An aspartate in a loop of the target stood out in this site, with side chains from both antibody variable domains gathered around it. The target was a bacterial cytotoxic translational repressor from a toxin-antitoxin stability system, and the binder was an antibody Fv. All structures, and all verdicts on whether binding rose, fell or held, came from computation rather than measurement.

Target sequence: MKWIIETTKKAGKQLNKLPESARLAYFTLAKEMELYGPYRTNWQHYGKLKNSDDCYHCHIVSGKPTYVVCWEIQDKKLKILEVYYVGTHENVPY

Starting Fv: VH: EVQLVESGGGLVQPGGSLRLSCAASGFTFDDSRMVWVRQAPGKGLEWVAFINWDNSNTYYADTMKGRFTISRDNSKNTLYLQMNSLRAEDTAVYYCTRLAVIGKGLDVWGQGTLVTVSS VL: DIQMTQSPSSLSASVGDRVTITCSASSSVSYVYWYQQKPGKSPKPWIYRTNNLASGVPSRFSGSGSGTDFTLTISSLQPEDFATYYCQHSDSFPYTFGQGTKVEIK

In silico complex, binder last:
């Protein structure tokens, strides 16, 4: 069964404001998470966020600026995760 | 101040219906995750239903599926629980709760509203 | 569904005693949450992510555990600690609670 990728309202707005290259990189990540789950060790700077329940991040575009995605596993049985941040490294919520 | 206030509880006969409301204030309700929890008199806490920031994604405990509907009106900062086909075992105080902004703890609780299902 | 089983269901202890409440999950969970509830009141967040005290919780409280076995400990019981304590997991819906442990002061 595929993973369900939810987004917060804020992250949805952030996604709509991404430049094309970052948006395409996000959709690649989202598709991988849908098919293969939230543990994306193949992505640059992937890691579990400290002081969180089940929150993870990775870099989707390195450069000027660097773009980051943050997500939380909401349900391990139903395979649901929620993306709560999509934006520049400068403004990450961690 | 962050606040949740439930209303709509009362006495109802078996097979009846009630709609609970929860008024939210002091936080960004329209990007929150919300949960109903209930507690039968003298008993423990029981998770009832979850809703994400919009009405598209809801999850229910098995005993409530098909009878209860969680919903929200973000323009009114209000969470709802529609309860149909009520049974005596649904008698409980119903709490409106918020999942933490990041994480999965229930960090805000209302005062609760009592639903009594009795002939 | 993941079931959470607390032990004991109730206990009586004297002021100053060390009190330990256990919470066992039917399968491995990442974290548990603890809530304190006094009679006639709503539950309060007490311990989050297994071992972090919520704001305003006295330092005599602590949480520990991993996998299936978790504990809440009160190092020196005080009269205001009279309450029922609930554990909860958050691995999958429903985020079930333990049945509660009622703590009474002798």
């Amino acid at each position: 069964m595929k993973w369900i990728i939810e987004t917060t309202k804020k992250a949805g707005k952030q996604l709509n404001k991404l430049p094309e290259s970052a948006r395409l990189a996000y959709f690649t990540l989202a598709k991988e998470m849908e098919l293969y789950g939230p543990y994306r060790t193949n992505w640059q700077h992937y890691g579990k966020l400290k002081n969180s329940d089940d929150c993870y991040h990775c870099h989707i575009v390195s450069g000027k600026p660097t773009y980051v995605v943050c997500w939380e596993i909401q349900d391990k049985k139903l395979k649901i995760l929620e993306v709560y941040y999509v934006g520049t490294h400068e403004n990450v919520p961690y | 101040e962050v606040q949740l206030v439930e209303s709509g509880g009362g006495l109802v006969q078996p097979g009846g219906s009630l709609r609970l409301s929860c008024a939210a204030s002091g936080f960004t309700f329209d990007d929150s995750r919300m949960v109903w929890v209930r507690q039968a008199p003298g008993k423990g806490l029981e998770w009832v239903a979850f809703i994400n920031w919009d009405n598209s994604n809801t999850y229910y405990a098995d005993t409530m599926k098909g009878r209860f509907t969680i919903s929200r009106d973000n323009s009114k900062n209000t969470l709802y629980l529609q309860m149909n086909s009520l049974r005596a075992e649904d008698t409980a105080v119903y709490y409106c709760t918020r999942l933490a902004v990041i994480g999965k703890g229930l960090d805000v609780w209302g005062q609760g509203t009592l639903v009594t299902v009795s002939s | 569904d993941i079931q959470m089983t607390q032990s004991p269901s109730s206990l009586s202890a004297s002021v100053g005693d060390r009190v330990t409440i256990t919470c066992s999950a039917s399968s491995s969970v990442s974290y548990v949450y603890w809530y304190q509830q006094k009679p006639g009141k709503s539950p309060k967040p007490w311990i989050y992510r297994t071992n972090n005290l919520a704001s305003g919780v006295p330092s005599r409280f602590s949480g520990s555990g991993s996998g299936t076995d978790f504990t809440l400990t009160i190092s020196s019981l005080q009269p205001e600690d009279f309450a029922t304590y609930y554990c909860q997991h958050s691995d999958s819906f429903p985020y079930t609670f333990g049945q509660g442990t009622k703590v009474e002061i002798k």

Residues were numbered sequentially along each chain, not by an antibody convention. Binder residues are marked VH or VL. Each mutant was built on and compared with the baseline, the best design up to that point, which was initially the starting Fv.

## Mutant 1: VL F93M

VL F93M sharply reduced predicted binding. In CDR-L3, VL Phe93 had rested against target Gln74 and Asp75 while its backbone hydrogen-bonded to Asp75. The methionine mutant could not be placed reliably on the target. A flexible chain may have been a poor substitute for a flat, rigid ring.

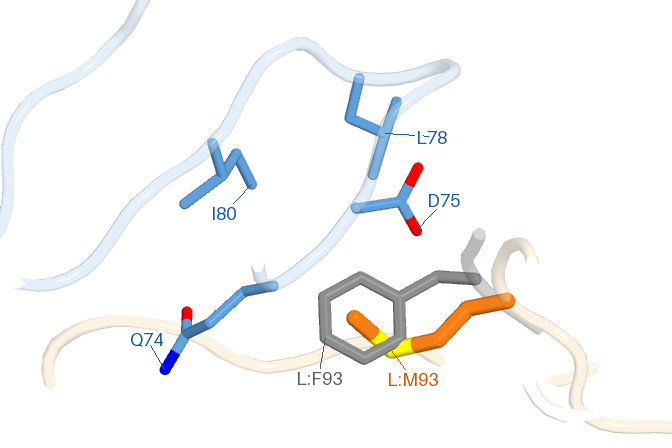
VL F93M is shown near target Gln74, Asp75, Leu78 and Ile80, with the old side chain in gray, the new one in orange and target residues in blue. Here and below, any dashes link polar atoms that lie close in one sampled model; only those that persist from model to model count as bonds in the text.

## Mutant 2: VH K104R + VL F93Y

The calculation strongly disfavored VH K104R + VL F93Y. VH Lys104 in CDR-H3 had lain against target Asp53 and Glu72, with a salt bridge to Asp54 and a hydrogen bond to the Ile73 backbone. Arginine kept the charge and tyrosine kept the ring, yet no dependable complex emerged. Either edit, or both, could have been responsible.

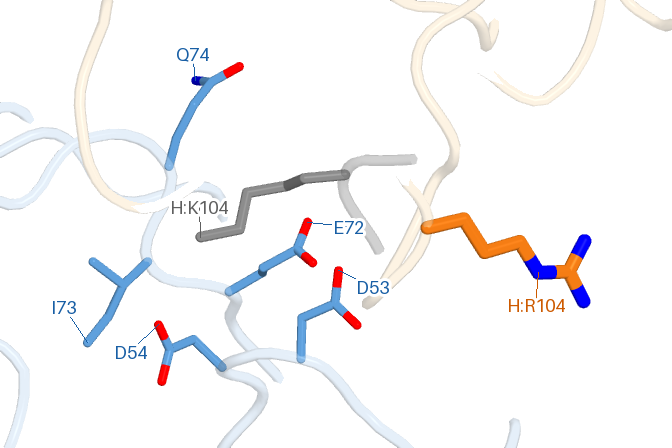
VH K104R, overlaid on the baseline pose, is shown with target Asp53, Asp54, Glu72, Ile73 and Gln74.

## Mutant 3: VH D31E

VH D31E was predicted to be deleterious. VH Asp31 in CDR-H1 had contacted target Thr8 and Lys9 and hydrogen-bonded to the backbone of Lys9 and Lys10, at the start of a helix. Glutamate retained only contact with Lys9. Its extra methylene probably carried the carboxylate past the backbone amides, so charge alone was insufficient.

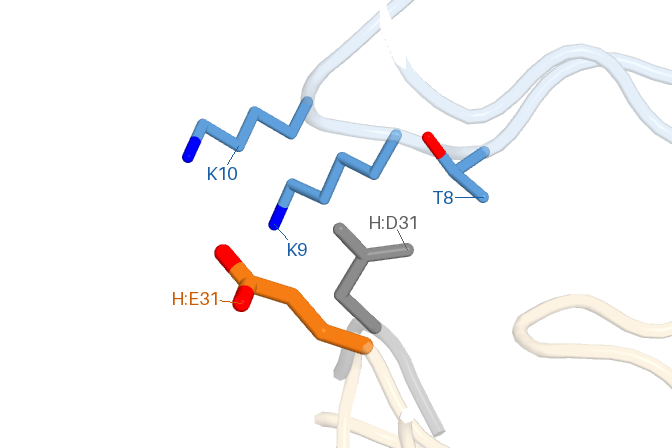
VH D31E is shown beside target Thr8, Lys9 and Lys10.

## Mutant 4: VH G103S

With VH G103S, predicted binding fell steeply. The backbone of VH Gly103 in CDR-H3 had hydrogen-bonded to target Glu72, whereas the serine mutant yielded no trustworthy binding geometry. The contacts did not reveal why so small an addition mattered in this baseline.

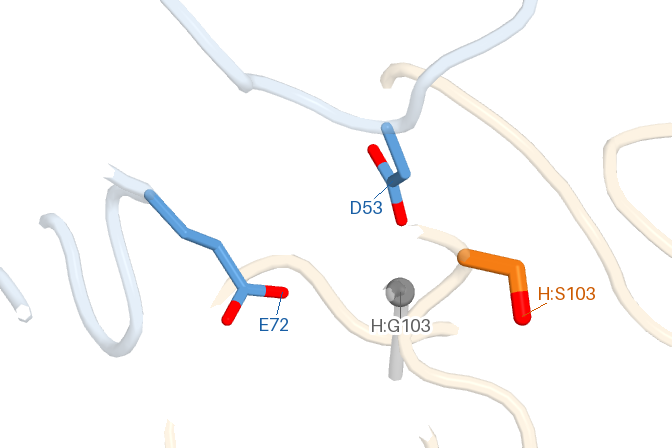
VH G103S is shown with target Asp53 and Glu72.

## Mutant 5: VH D31T

VH D31T was heavily disfavored by the calculation, and its position on the target was left uncertain. Threonine lacked the carboxylate with which VH Asp31 had engaged the backbone of target Lys9 and Lys10. Together with the glutamate result, this suggested that the helix end required both negative charge and the right reach.

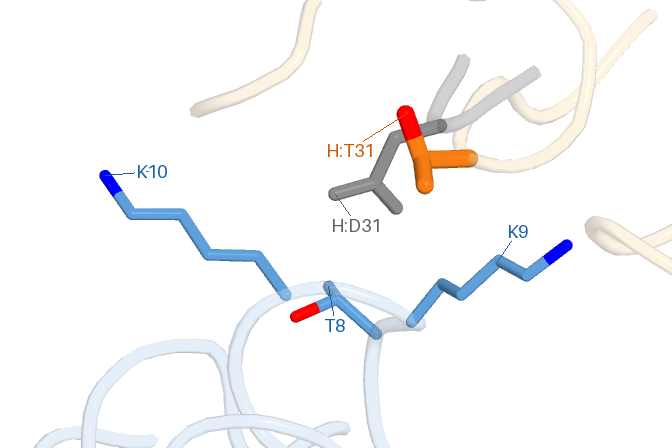
VH D31T is shown next to target Thr8, Lys9 and Lys10.

## Mutant 6: VH G103H

For VH G103H, the prediction was a large loss of binding. A bulky imidazole replaced the glycine whose backbone had bonded to target Glu72, and no convincing complex was obtained. Crowding was possible, but would not readily explain the similar result with serine.

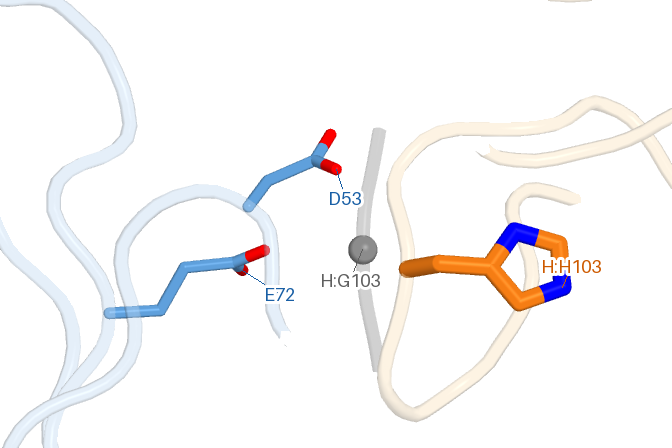
VH G103H is shown alongside target Asp53 and Glu72.

## Mutant 7: VL R49I + VL Y95I

VL R49I + VL Y95I was predicted to be highly deleterious. VL Arg49 in CDR-L2 had run along target Asn51, Ser52 and Asp53, hydrogen-bonding to the Asn51 backbone. VL Tyr95 in CDR-L3 had bonded to the backbone of target Gln74. Isoleucine side chains could supply neither bond, and the mutant found no reliable placement. The two effects could not be separated.

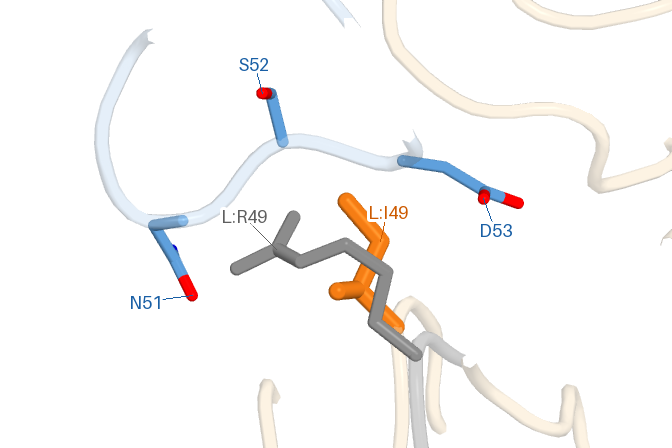
VL R49I is shown with target Asn51, Ser52 and Asp53.

## Mutant 8: VH N55G

VH N55G improved predicted binding and became the baseline. Neither asparagine nor glycine at this CDR-H2 position contacted the target consistently. Elsewhere, VL Arg49 gained a salt bridge with target Asp53. Glycine may have eased the turn between the contact residues VH Trp53 and VH Asn57, although the contacts did not establish this.

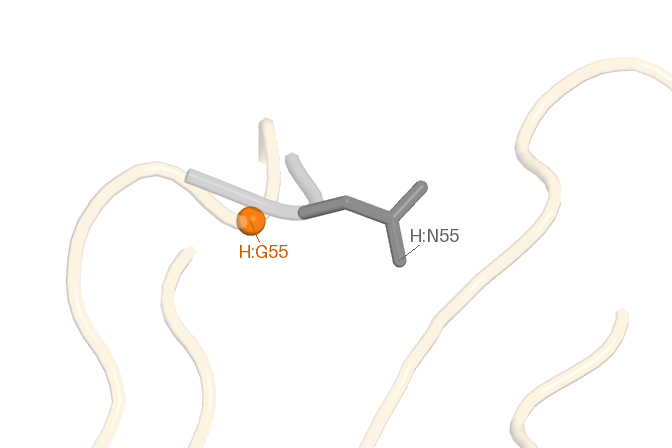
VH N55G is shown, with no target residue near enough to be drawn.

## Mutant 9: VH V101Q + VH G105L

The calculation favored VH V101Q + VH G105L, and both edits joined VH N55G in the baseline. Within CDR-H3, position 101 made no persistent target contact and position 105 only grazed target Asp53, both before and after. VL Tyr33, however, gained packing against Asp53. An indirect effect on loop shape was plausible, but neither edit could be credited individually.

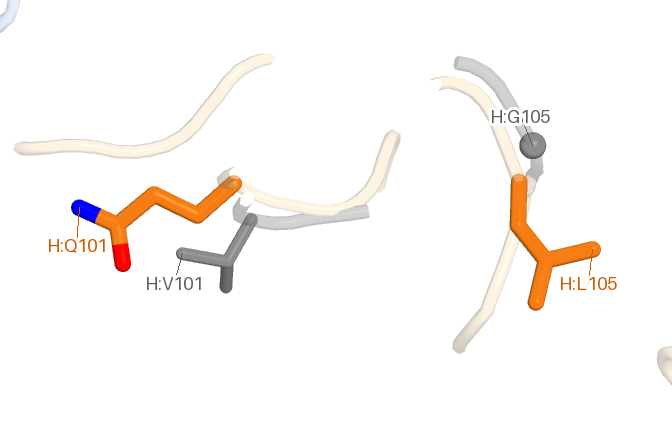
VH V101Q + VH G105L is shown, with no target residue within drawing range.

## Mutant 10: VH R33W + VL S90A

Predicted binding was greatly reduced by VH R33W + VL S90A, which gave no well-defined complex. VH Arg33 in CDR-H1 had formed salt bridges with target Glu72 and Glu82, while VL Ser90 in CDR-L3 had merely brushed target Gln74. Replacing the charge that faced these glutamates with a bulky, neutral ring seemed the likelier cause, though it was not tested alone.

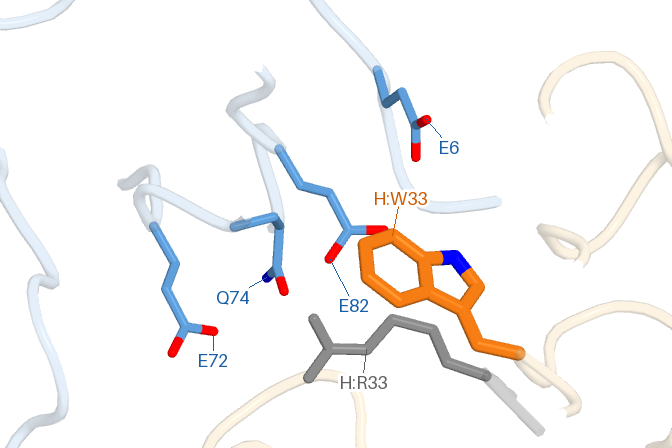
VH R33W is shown with target Glu6, Glu72, Gln74 and Glu82.

## Mutant 11: VH L105S + VL Y95D

VH L105S + VL Y95D was strongly disfavored in the modelling. Serine at VH 105 remained as marginal to target Asp53 as leucine had been. Aspartate at VL 95 lost the tyrosine's hydrogen bond to the target Gln74 backbone, presumably being too short to reach. A bond gained between VH Asn57 and target Glu6 did not compensate. Removing the leucine might also have contributed.

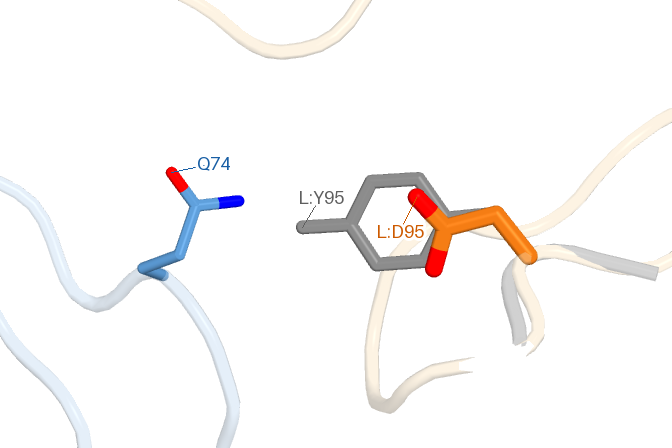
VL Y95D is shown near target Gln74.

## Mutant 12: VH D31N + VL Y31L

VH D31N + VL Y31L brought a large drop in predicted binding. Asparagine at VH 31 still touched target Lys9 but lost the helix backbone bonds and the Thr8 contact, despite matching aspartate in size. In CDR-L1, leucine at VL 31 stayed against target Asp53 but lacked the tyrosine's hydrogen bonds to Lys48 and the Ser52 backbone. Both edits removed polar interactions, so the cost could not be apportioned.

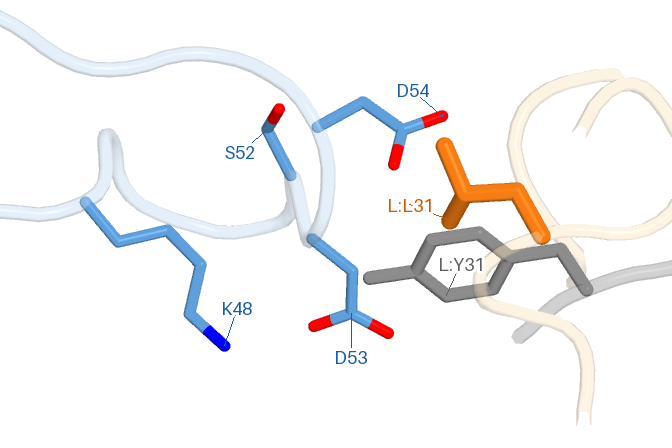
VL Y31L is shown with target Lys48, Ser52, Asp53 and Asp54.

## Mutant 13: VH D30E + VL Y95F

The calculation rated VH D30E + VL Y95F as severely deleterious. Glutamate at VH 30 in CDR-H1 preserved the packing and salt bridge with target Lys9, but neighboring VH Asp31 lost its hold on Lys9 and Lys10. Phenylalanine at VL 95, lacking the hydroxyl, lost the bond to target Gln74 and scarcely reached that residue. Although VH Asn57 gained contact with target Glu6, these conservative edits together appeared to loosen separate parts of the interface.

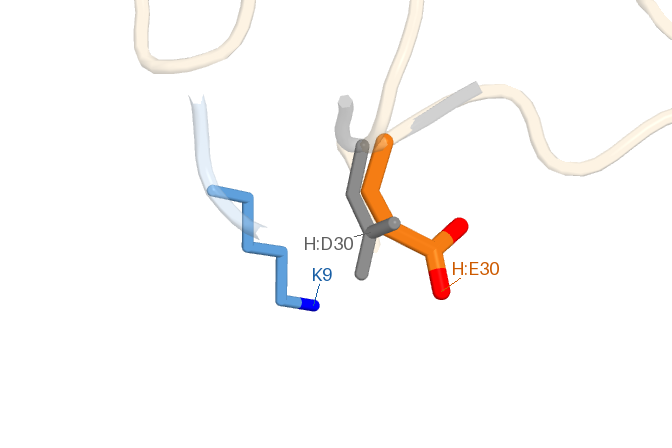
VH D30E is shown beside target Lys9.

## Mutant 14: VL S90R

Predicted binding was much lower with VL S90R. The serine's faint contact with target Gln74 disappeared, and arginine found no lasting partner on the target. Interactions were lost between VH Asp31 and target Lys10, VH Arg33 and target Glu72, and the VH Lys104 backbone and target Asp53. VH Asn57 gained contact with target Glu6, and VL Phe93 with target Leu78. Such scattered changes suggested that the large side chain had shifted the whole Fv.

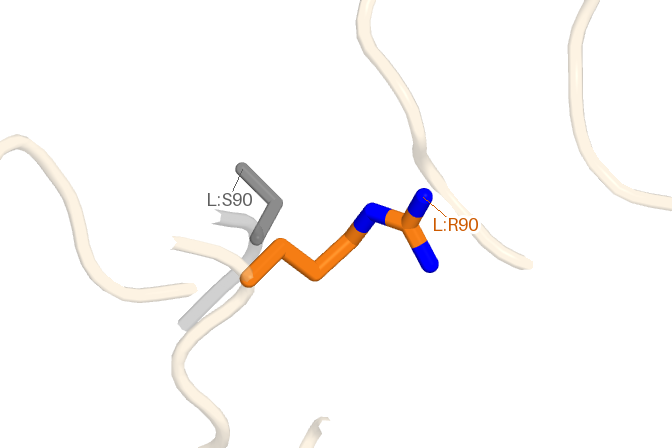
VL S90R is shown, with no target residue close enough to appear.

## Mutant 15: VL F93L

VL F93L was predicted to weaken binding greatly. Leucine kept the backbone hydrogen bond to target Asp75 but lost the ring's packing against Gln74 and Asp75. VH Lys104 also lost its packing against target Glu72. As with methionine, hydrophobicity alone seemed unable to replace the shape of phenylalanine.

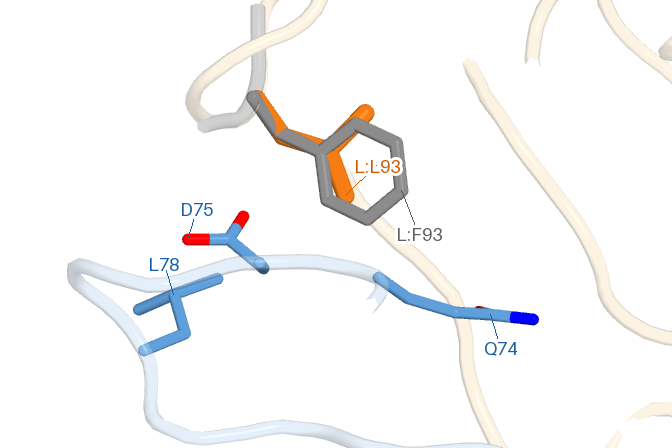
VL F93L is shown with target Gln74, Asp75 and Leu78.

## Mutant 16: VH G103T

VH G103T was predicted to be beneficial and was carried forward. Threonine gave up the glycine's backbone bond to target Glu72 and only skimmed Asp53. Adjacent VH Ile102 instead bonded through its backbone to Glu72 and to the Asp53 backbone, and gained contact with target Ser52. These gains apparently outweighed the loss of the VH Lys104 backbone bond to Asp53, the VL Tyr31 bond to Ser52 and VL Tyr33 packing on Asp53.

The branched side chain may have favored a rearranged loop. However, serine and histidine had been tried before the edits at VH 55, 101 and 105, so the contrast could have reflected the background as well as the residue.

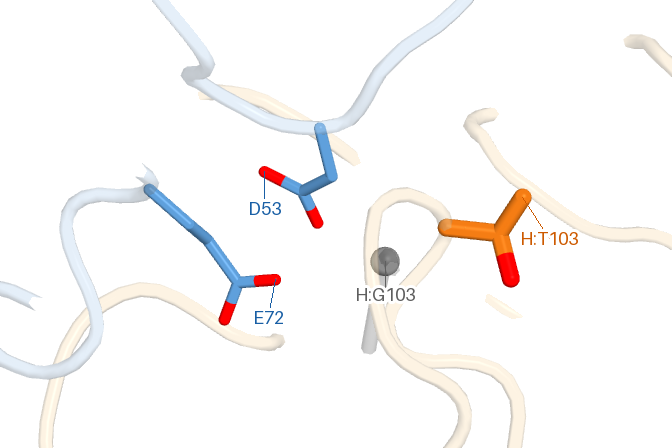
VH G103T is shown near target Asp53 and Glu72.

## Final design and preferences of the target

Mutant 16 was the best design overall, carrying VH N55G + V101Q + G103T + G105L with VL unchanged. Its predicted binding was far better than that of the starting Fv, and its interface was modelled with confidence.

Final Fv: VH: EVQLVESGGGLVQPGGSLRLSCAASGFTFDDSRMVWVRQAPGKGLEWVAFINWDGSNTYYADTMKGRFTISRDNSKNTLYLQMNSLRAEDTAVYYCTRLAQITKLLDVWGQGTLVTVSS VL: DIQMTQSPSSLSASVGDRVTITCSASSSVSYVYWYQQKPGKSPKPWIYRTNNLASGVPSRFSGSGSGTDFTLTISSLQPEDFATYYCQHSDSFPYTFGQGTKVEIK

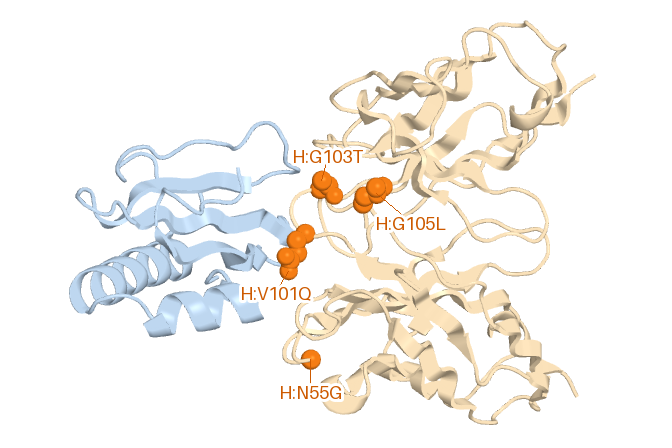
The final complex is shown with the target in pale blue, the binder in pale orange and side chains differing from the start as orange spheres.

The predictions favored a binder that matched the target's charges and exposed backbone with side chains of precise length. At the target helix, this meant aspartate at VH 31 for the Lys9 and Lys10 backbone, beside an acidic VH 30 for the Lys9 side chain. Target Glu72 and Glu82 were met by VH Arg33. Target Asp53 was finally paired with VH Lys104 and surrounded by VH Ile102 and VL Tyr31, Tyr33, Arg49 and Ser90. Along target Gln74 to Lys76, the preferred set was the hydroxyl of VL Tyr95, the ring of VL Phe93 and the charge of VL Asp91. VH Trp53 and VH Tyr59, never varied, supplied aromatic packing on target Thr8 and Lys9 and on Leu78 and Ile80, respectively.

The calculation disfavored replacing VH Asp31, even with glutamate, placing aliphatic residues at VL 93, or adding arginine's bulk at VL 90. Removing the other polar contacts also fared badly, though only in paired edits. The predicted gains came from CDR-H2 and CDR-H3 positions whose side chains had little or no target contact, which favored adjusting the loops while retaining the side chains that carried the interface.